Substitutions in a minibinder against a bacterial DUF6036 protein

The target is a bacterial DUF6036 domain-containing protein. Its site is a largely hydrophobic surface assembled from helices, strands and loops, including the amino terminus. All structures and binding outcomes described here are predictions from modelled target–binder complexes, not measurements.

Target sequence: MELTSFETITRALNDSQVRYLVVGGLAVVAHGYVRFTADVDLVLALAPENIVKAFEALEPLGYHPTVPVTAEQFANPETRRLWIEEKGMTVLNLYSDRFRGTSVDLFVNIPFNFEDEYDRALSGELVPGLTVRFVSLETLITMKERVGRPQDLLDVEHLRMILAEREKQ

Starting 70-residue minibinder: KEEKRREIIRLLFRFLFVPNEDDVDERIAKLKKVISDDDDDDDDSFYAFLMKNLKKFKKQKKKFYKLKLR

In the starting binder's first helix, Phe13 rests among target Phe6, Leu26, Val29, Ala30, Leu126 and Phe134, while Phe17 meets the target's amino terminus. The third helix follows the target loop from Gly32 to Phe36 and reaches the target helix bearing Ile162. Every substitution is made in the binder, and each variant is built on and compared with the running best, initially the starting design.

Variant 1 has alanine in place of Glu3 and phenylalanine in place of Leu16. Predicted affinity is essentially unchanged, and neither is kept. Glu3 has no lasting target contact, whereas Leu16 lies against target Val29 and Val34. A ring would preserve that hydrophobic character, but its placement is uncertain.

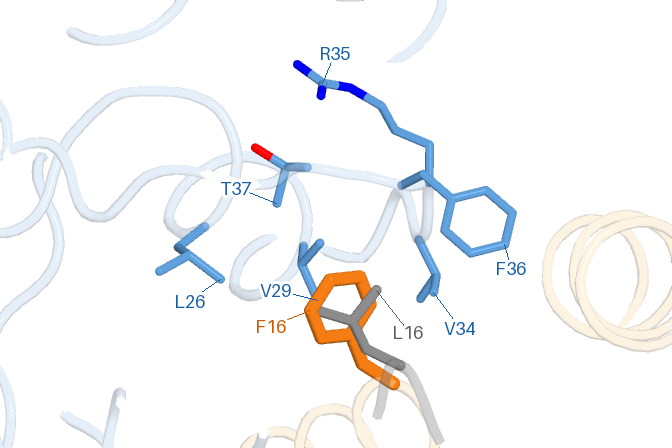
Phenylalanine (orange) in place of Leu16 (gray), with target residues including Val29, Val34 and Thr37 in blue. Only one of the repeated predictions is pictured each time, with dashes for its possible hydrogen bonds; the text follows the consensus of the predictions, so the two can differ.

Variant 2 puts isoleucine in place of Phe15, valine in place of Phe17 and asparagine in place of Asp42. Predicted affinity falls. Phe15 and Asp42 only graze the target, but Phe17 covers target Met1, Glu2 and Leu3. Valine may be too short to do the same, although no reliable model confirms this.

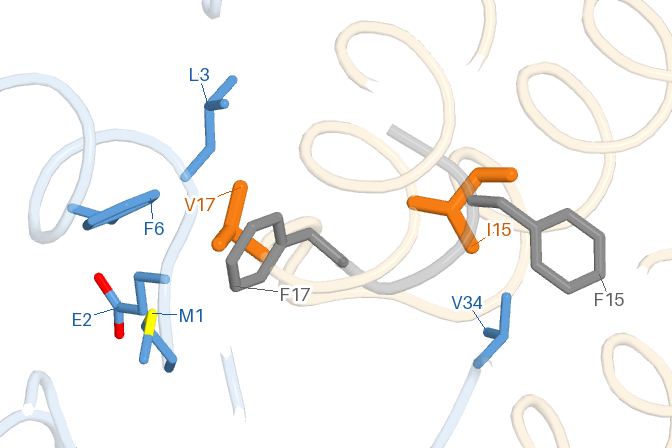
Valine in place of Phe17 and isoleucine in place of Phe15, with target Met1, Leu3, Phe6 and Val34.

Variant 3 carries phenylalanine in place of both Leu12 and Leu16, histidine in place of Phe13 and arginine in place of Leu50. The predicted effect is negative. The new contacts are unresolved, but histidine brings polarity to the hydrophobic patch around Phe13, and arginine brings charge where Leu50 meets target Gly32. Either could be costly.

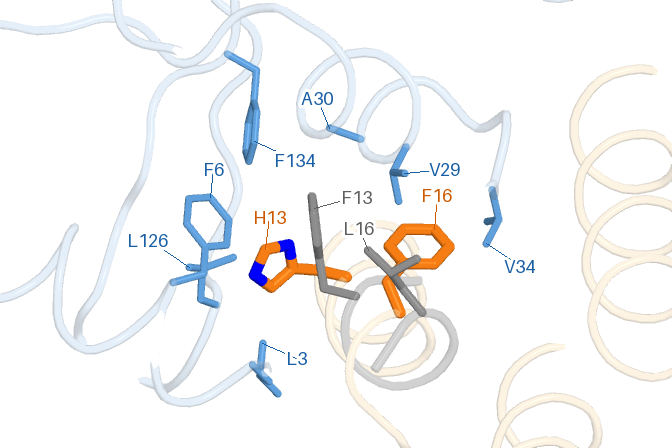
Histidine in place of Phe13 and phenylalanine in place of Leu16, overlaid on the earlier pose with target Val29, Val34, Leu126 and Phe134.

Variant 4, with isoleucine in place of Arg5 and glutamate in place of Gln60, is predicted to diminish binding. Arg5 leans on target Leu122, and Gln60 skims target Phe36. Isoleucine may lack arginine's reach, though the variant's position on the target is unclear.

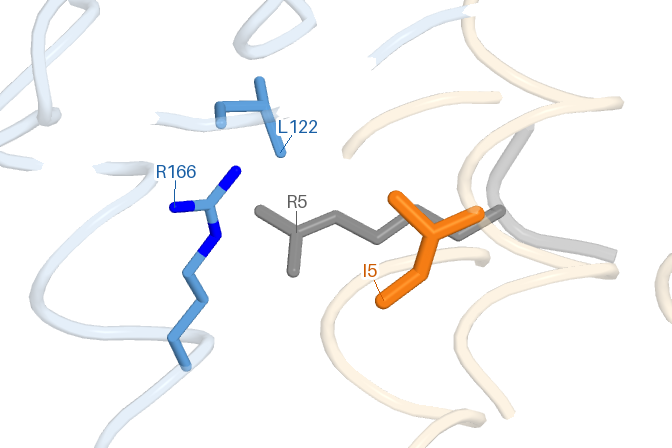
Isoleucine in place of Arg5, with target Leu122 and Arg166.

Variant 5 combines methionine in place of Arg5 with phenylalanine in place of Leu16. The modelled interface deteriorates. No dependable arrangement emerges, but because the same phenylalanine is part of a neutral pair in variant 1, suspicion falls on the loss of Arg5 beside target Leu122.

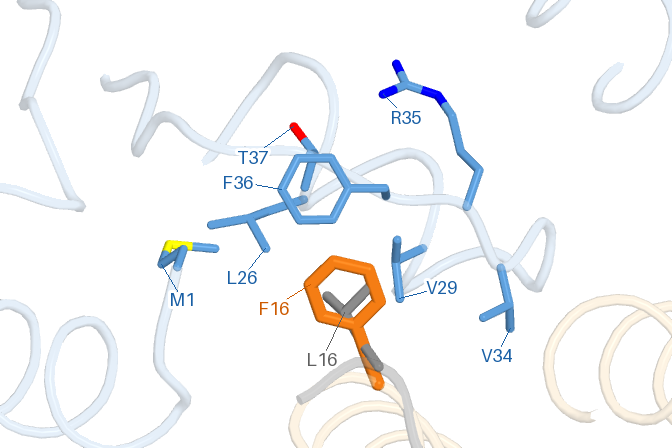
Phenylalanine in place of Leu16, with target Leu26, Val29, Val34 and Thr37.

In variant 6, methionine stands in place of Ile9 and leucine in place of Arg10. Predicted affinity falls. Ile9 sits against target Leu122 and Gly124, and Arg10 against target Leu126. The replacements cannot be located with confidence, but hydrophobicity alone seems insufficient along this target strand.

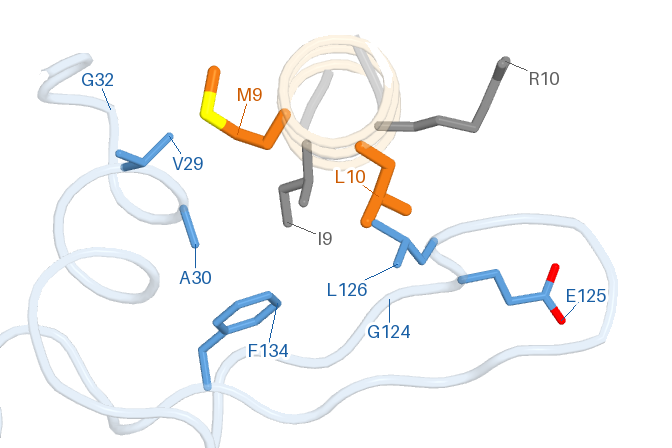
Methionine in place of Ile9 and leucine in place of Arg10, with target Gly124, Glu125 and Leu126.

Variant 7 has isoleucine in place of Arg5 and leucine in place of Phe17. The predicted effect is negative, so the starting design remains the running best. The pair alters the side chains facing target Leu122 and the target's amino terminus, and without a trustworthy model their effects cannot be separated.

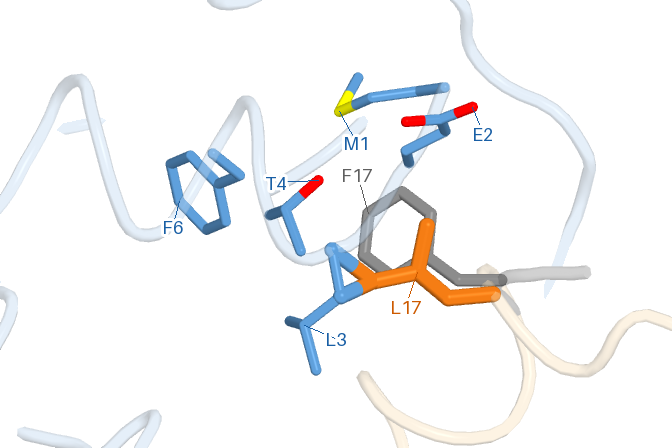
Leucine in place of Phe17, with target Met1, Glu2, Leu3 and Phe6.

Variant 8 introduces histidine in place of Arg14, phenylalanine in place of Leu16, glycine in place of Ser45 and valine in place of Leu54. The modelled interface improves, and all four enter the running best. Where Arg14 only brushed the target, His14 hydrogen-bonds to the backbone of target Leu126. Phe16 keeps target Val29 and exchanges target Val34 for Thr37. Val54 draws back from target Val34, and position 45 stays marginal. Elsewhere, binder Lys1 gains a hydrogen bond to target Gln169, and binder Phe17 reaches target Phe6. The added contacts plausibly help, but Phe16 cannot take sole credit, since earlier variants containing it bring no gain.

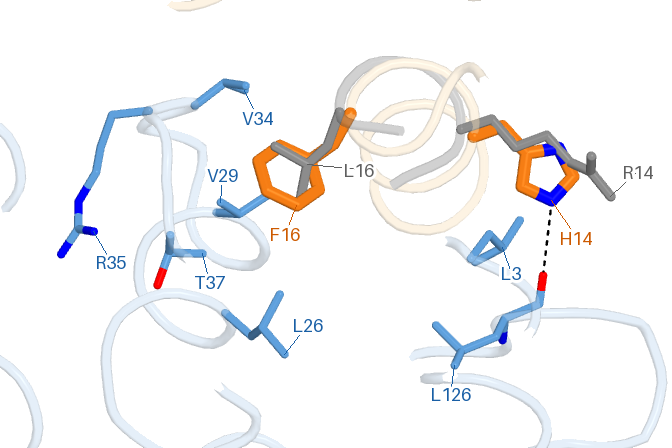
Phenylalanine in place of Leu16 and histidine in place of Arg14, with target Val29, Thr37 and Leu126.

Variant 9 has histidine in place of both Arg6 and Phe49, leucine in place of Phe17 and arginine in place of Asn53. Predicted affinity falls sharply. In the running best, Phe17 covers the target's amino terminus, Phe49 meets target His158, Met161 and Ile162, and Asn53 hydrogen-bonds to the backbone of target Val34. Disturbing these together may explain the loss, though the resulting geometry is uncertain.

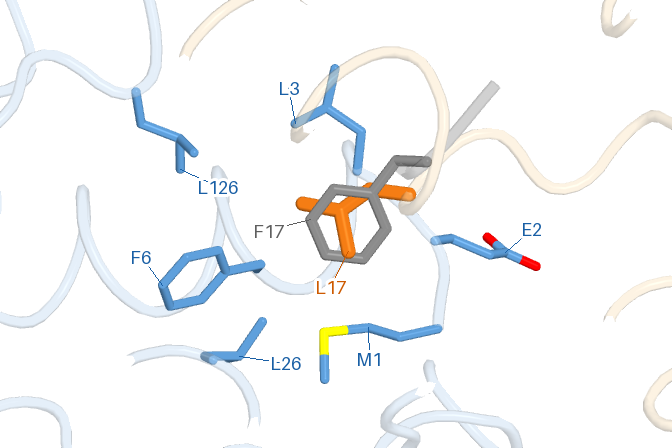
Leucine in place of Phe17, with target Met1, Leu3, Phe6 and Leu26.

Variant 10 puts glutamine in place of Arg6 and tryptophan in place of Phe16. The predicted effect is strongly negative. Arg6 hardly reaches target Ser123, whereas Phe16 fits against target Val29 and Thr37. The larger indole may crowd that space, an inference made without a reliable model of the variant.

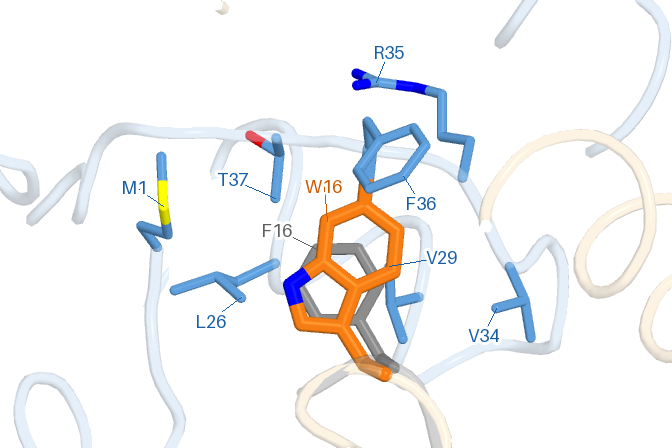
Tryptophan in place of Phe16, with target Leu26, Val29, Val34 and Thr37.

Variant 11 carries leucine in place of Ile9, isoleucine in place of Leu50, histidine in place of Phe57 and glutamate in place of Lys61. The modelled interface deteriorates markedly. Phe57 lies along target Val34, Arg35 and Phe36, with Lys61 at the edge of the last. The new contacts are unknown, but a smaller, more polar ring may cover this loop poorly.

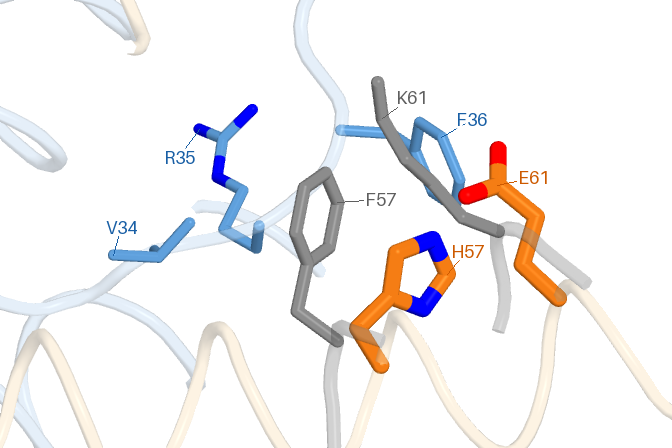
Histidine in place of Phe57 and glutamate in place of Lys61, overlaid on the earlier pose with target Val34, Arg35 and Phe36.

Variant 12 has valine in place of Phe49 and leucine in place of Tyr65. Predicted affinity rises sharply, making this the running best. Phe49 pressed against target His158, Met161 and Ile162, whereas Val49 only grazes target Ile162 and Glu165. Position 65 has no stable contact in either form. Binder Asn53 gains a hydrogen bond to the backbone of target Gly32, while the hydrogen bonds from binder Lys1 and His14 disappear, as does the contact of binder Phe15 with target Val34. The contacts do not readily explain so large a gain, though smaller side chains might let the third helix settle better.

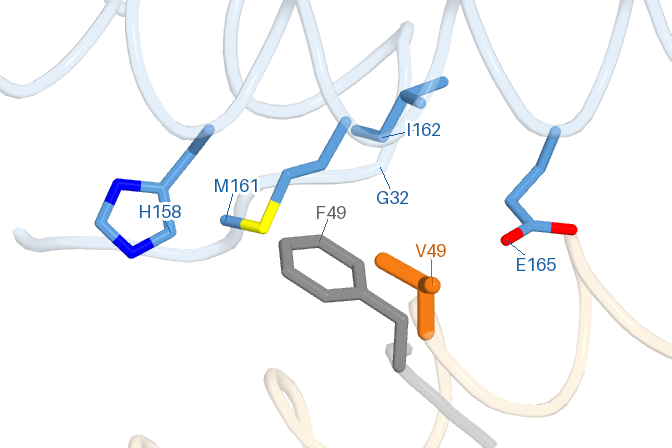
Valine in place of Phe49, with target His158, Met161, Ile162 and Glu165.

Variant 13, with glutamate in place of Lys1 and lysine in place of Phe57, is predicted to diminish binding greatly. Lys1 has no persistent target contact in the running best, which points to position 57. Although the variant's placement is doubtful, lysine would remove the ring from target Val34 and Phe36 and bring like charge near target Arg35.

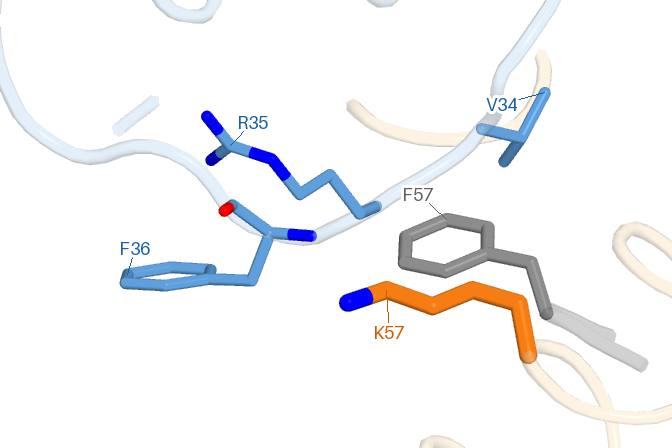
Lysine in place of Phe57, with target Val34, Arg35 and Phe36.

Variant 14 introduces arginine in place of Lys1, aspartate in place of Leu12, serine in place of Phe17 and alanine in place of Gly45. Predicted affinity falls steeply. Serine could hardly span target Met1, Glu2, Leu3 and Phe6 as Phe17 does, and aspartate would put charge near target Val29, Ala30 and Val34. Both explanations are tentative, as the new interface is poorly defined.

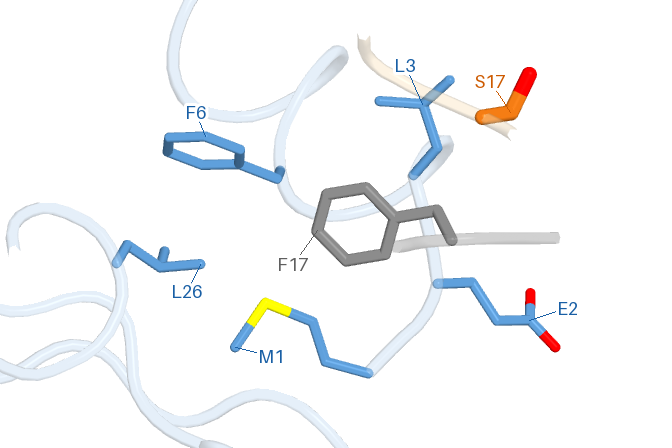
Serine in place of Phe17, overlaid on the earlier pose with target Met1, Glu2, Leu3 and Phe6.

Variant 15 has glycine in place of Asp40, glutamine in place of Asp43 and tyrosine in place of Phe64. The predicted effect is neutral, and the running best stands. Tyr64 retains the contact with target Phe36, suggesting that either ring serves. Position 40 remains uninvolved, and position 43 loses a backbone hydrogen bond with target Gln169 at no evident net cost.

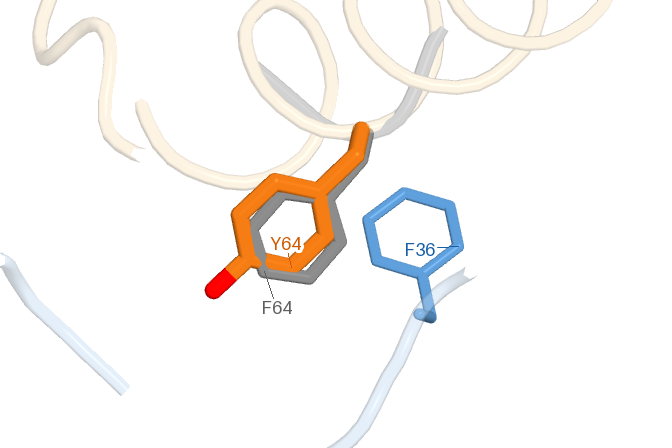
Tyrosine in place of Phe64, with target Phe36.

Variant 16 carries leucine in place of Phe13, isoleucine in place of Phe17, asparagine in place of Phe46 and serine in place of Phe57. The modelled interface deteriorates severely. Rings are withdrawn at once from the target's Phe134 patch, amino terminus, Ile162 and Val34 loop. Lost hydrophobic coverage is a likely cause, but no convincing complex is available to apportion it.

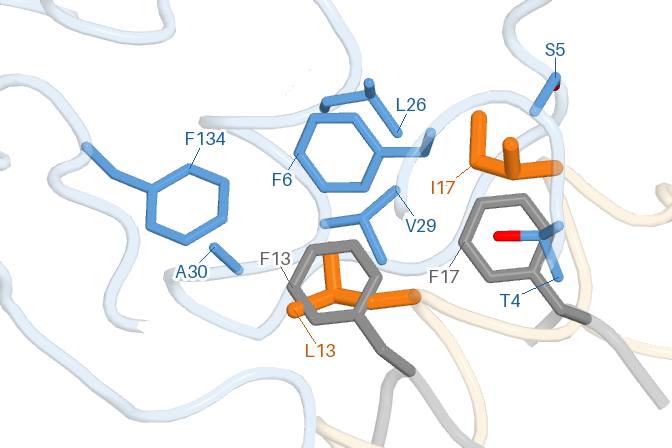
Leucine in place of Phe13 and isoleucine in place of Phe17, with target Phe6, Leu26, Val29 and Phe134.

Variant 17 puts leucine in place of Phe13, isoleucine in place of Leu50 and alanine in place of Leu69. The set is predicted to boost binding and is carried forward. Leu13 keeps target Leu126 and Phe134 but gives up target Leu26, Val29 and Ala30. Ile50 still meets target Gly32, and position 69 stays uninvolved. Binder Phe16 now reaches target Leu26, binder His14 and Phe15 recover their contacts with target Leu126 and Val34, and binder Ile9 loses target Gly124. A smaller residue 13 may let its neighbours seat more closely, a benefit perhaps masked in variant 16, though no variant isolates it.

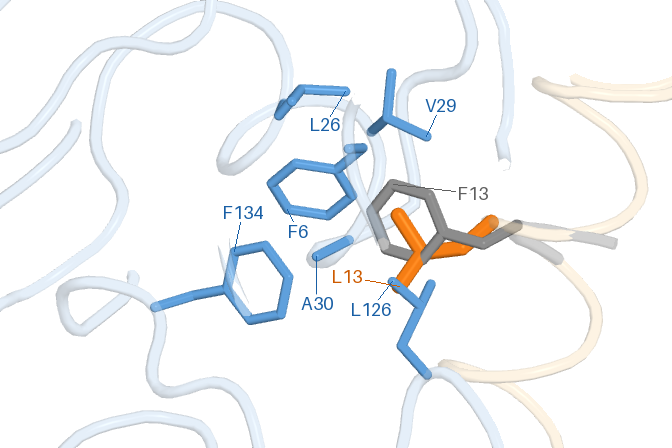
Leucine in place of Phe13, with target Leu26, Val29, Leu126 and Phe134.

Variant 18 has tyrosine in place of Phe16, arginine in place of Asn53, lysine in place of Phe57 and leucine in place of Phe64. The predicted effect is strongly negative. Tyrosine would add a hydroxyl among target Leu26, Val29 and Val34. Arginine and lysine would bring positive charge toward target Arg35, replacing the residues that bond to target Gly32 and cover the adjoining loop. The new contacts cannot be established, so any of these may contribute.

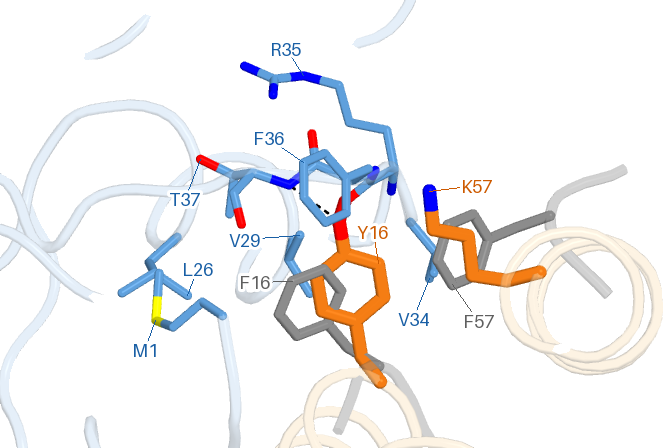
Tyrosine in place of Phe16 and lysine in place of Phe57, with target Leu26, Val29, Val34, Arg35 and Phe36.

The overall best is variant 17, which unites the substitutions of variants 8, 12 and 17. Its interface is modelled with confidence, and its predicted binding is far better than that of the starting design.

Final sequence: KEEKRREIIRLLLHFFFVPNEDDVDERIAKLKKVISDDDDDDDDGFYAVIMKNVKKFKKQKKKFLKLKAR

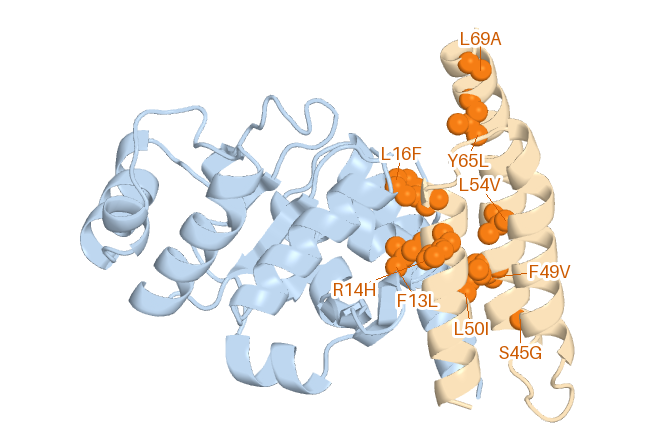
The final complex, with the target pale blue, the binder pale orange and side chains that differ from the start as orange spheres.

The predictions favor a binder that spreads hydrophobic side chains from two helices across this site. On the first helix, they favor Phe16 against target Leu26, Val29 and the Val34 loop, Phe17 over the target's amino terminus, and aliphatic Ile9 and Leu13 against target Leu122, Leu126 and Phe134. On the third, they favor Phe57 along target Val34 to Phe36, supported by an aromatic ring at 64, Phe46 at target Ile162 and Ile50 at target Gly32. Binder His14 and Asn53 supply hydrogen bonds to the target backbone, while binder Asp43 bonds to target Gln169 and binder Lys68 forms a salt bridge with target Glu2.

Bulk is not always preferred, since sets containing leucine at binder position 13 and valine at 49 improve on their phenylalanine parents in the models. The predictions disfavor sets that replace binder Phe17 or Phe57, put tryptophan or tyrosine at 16, exchange Arg5 for a hydrophobic residue, or introduce charge at 12, 50 or 53. Because every variant changes several residues, these preferences are inferences, best supported at positions 17 and 57, where different replacements repeatedly accompany a fall in predicted affinity.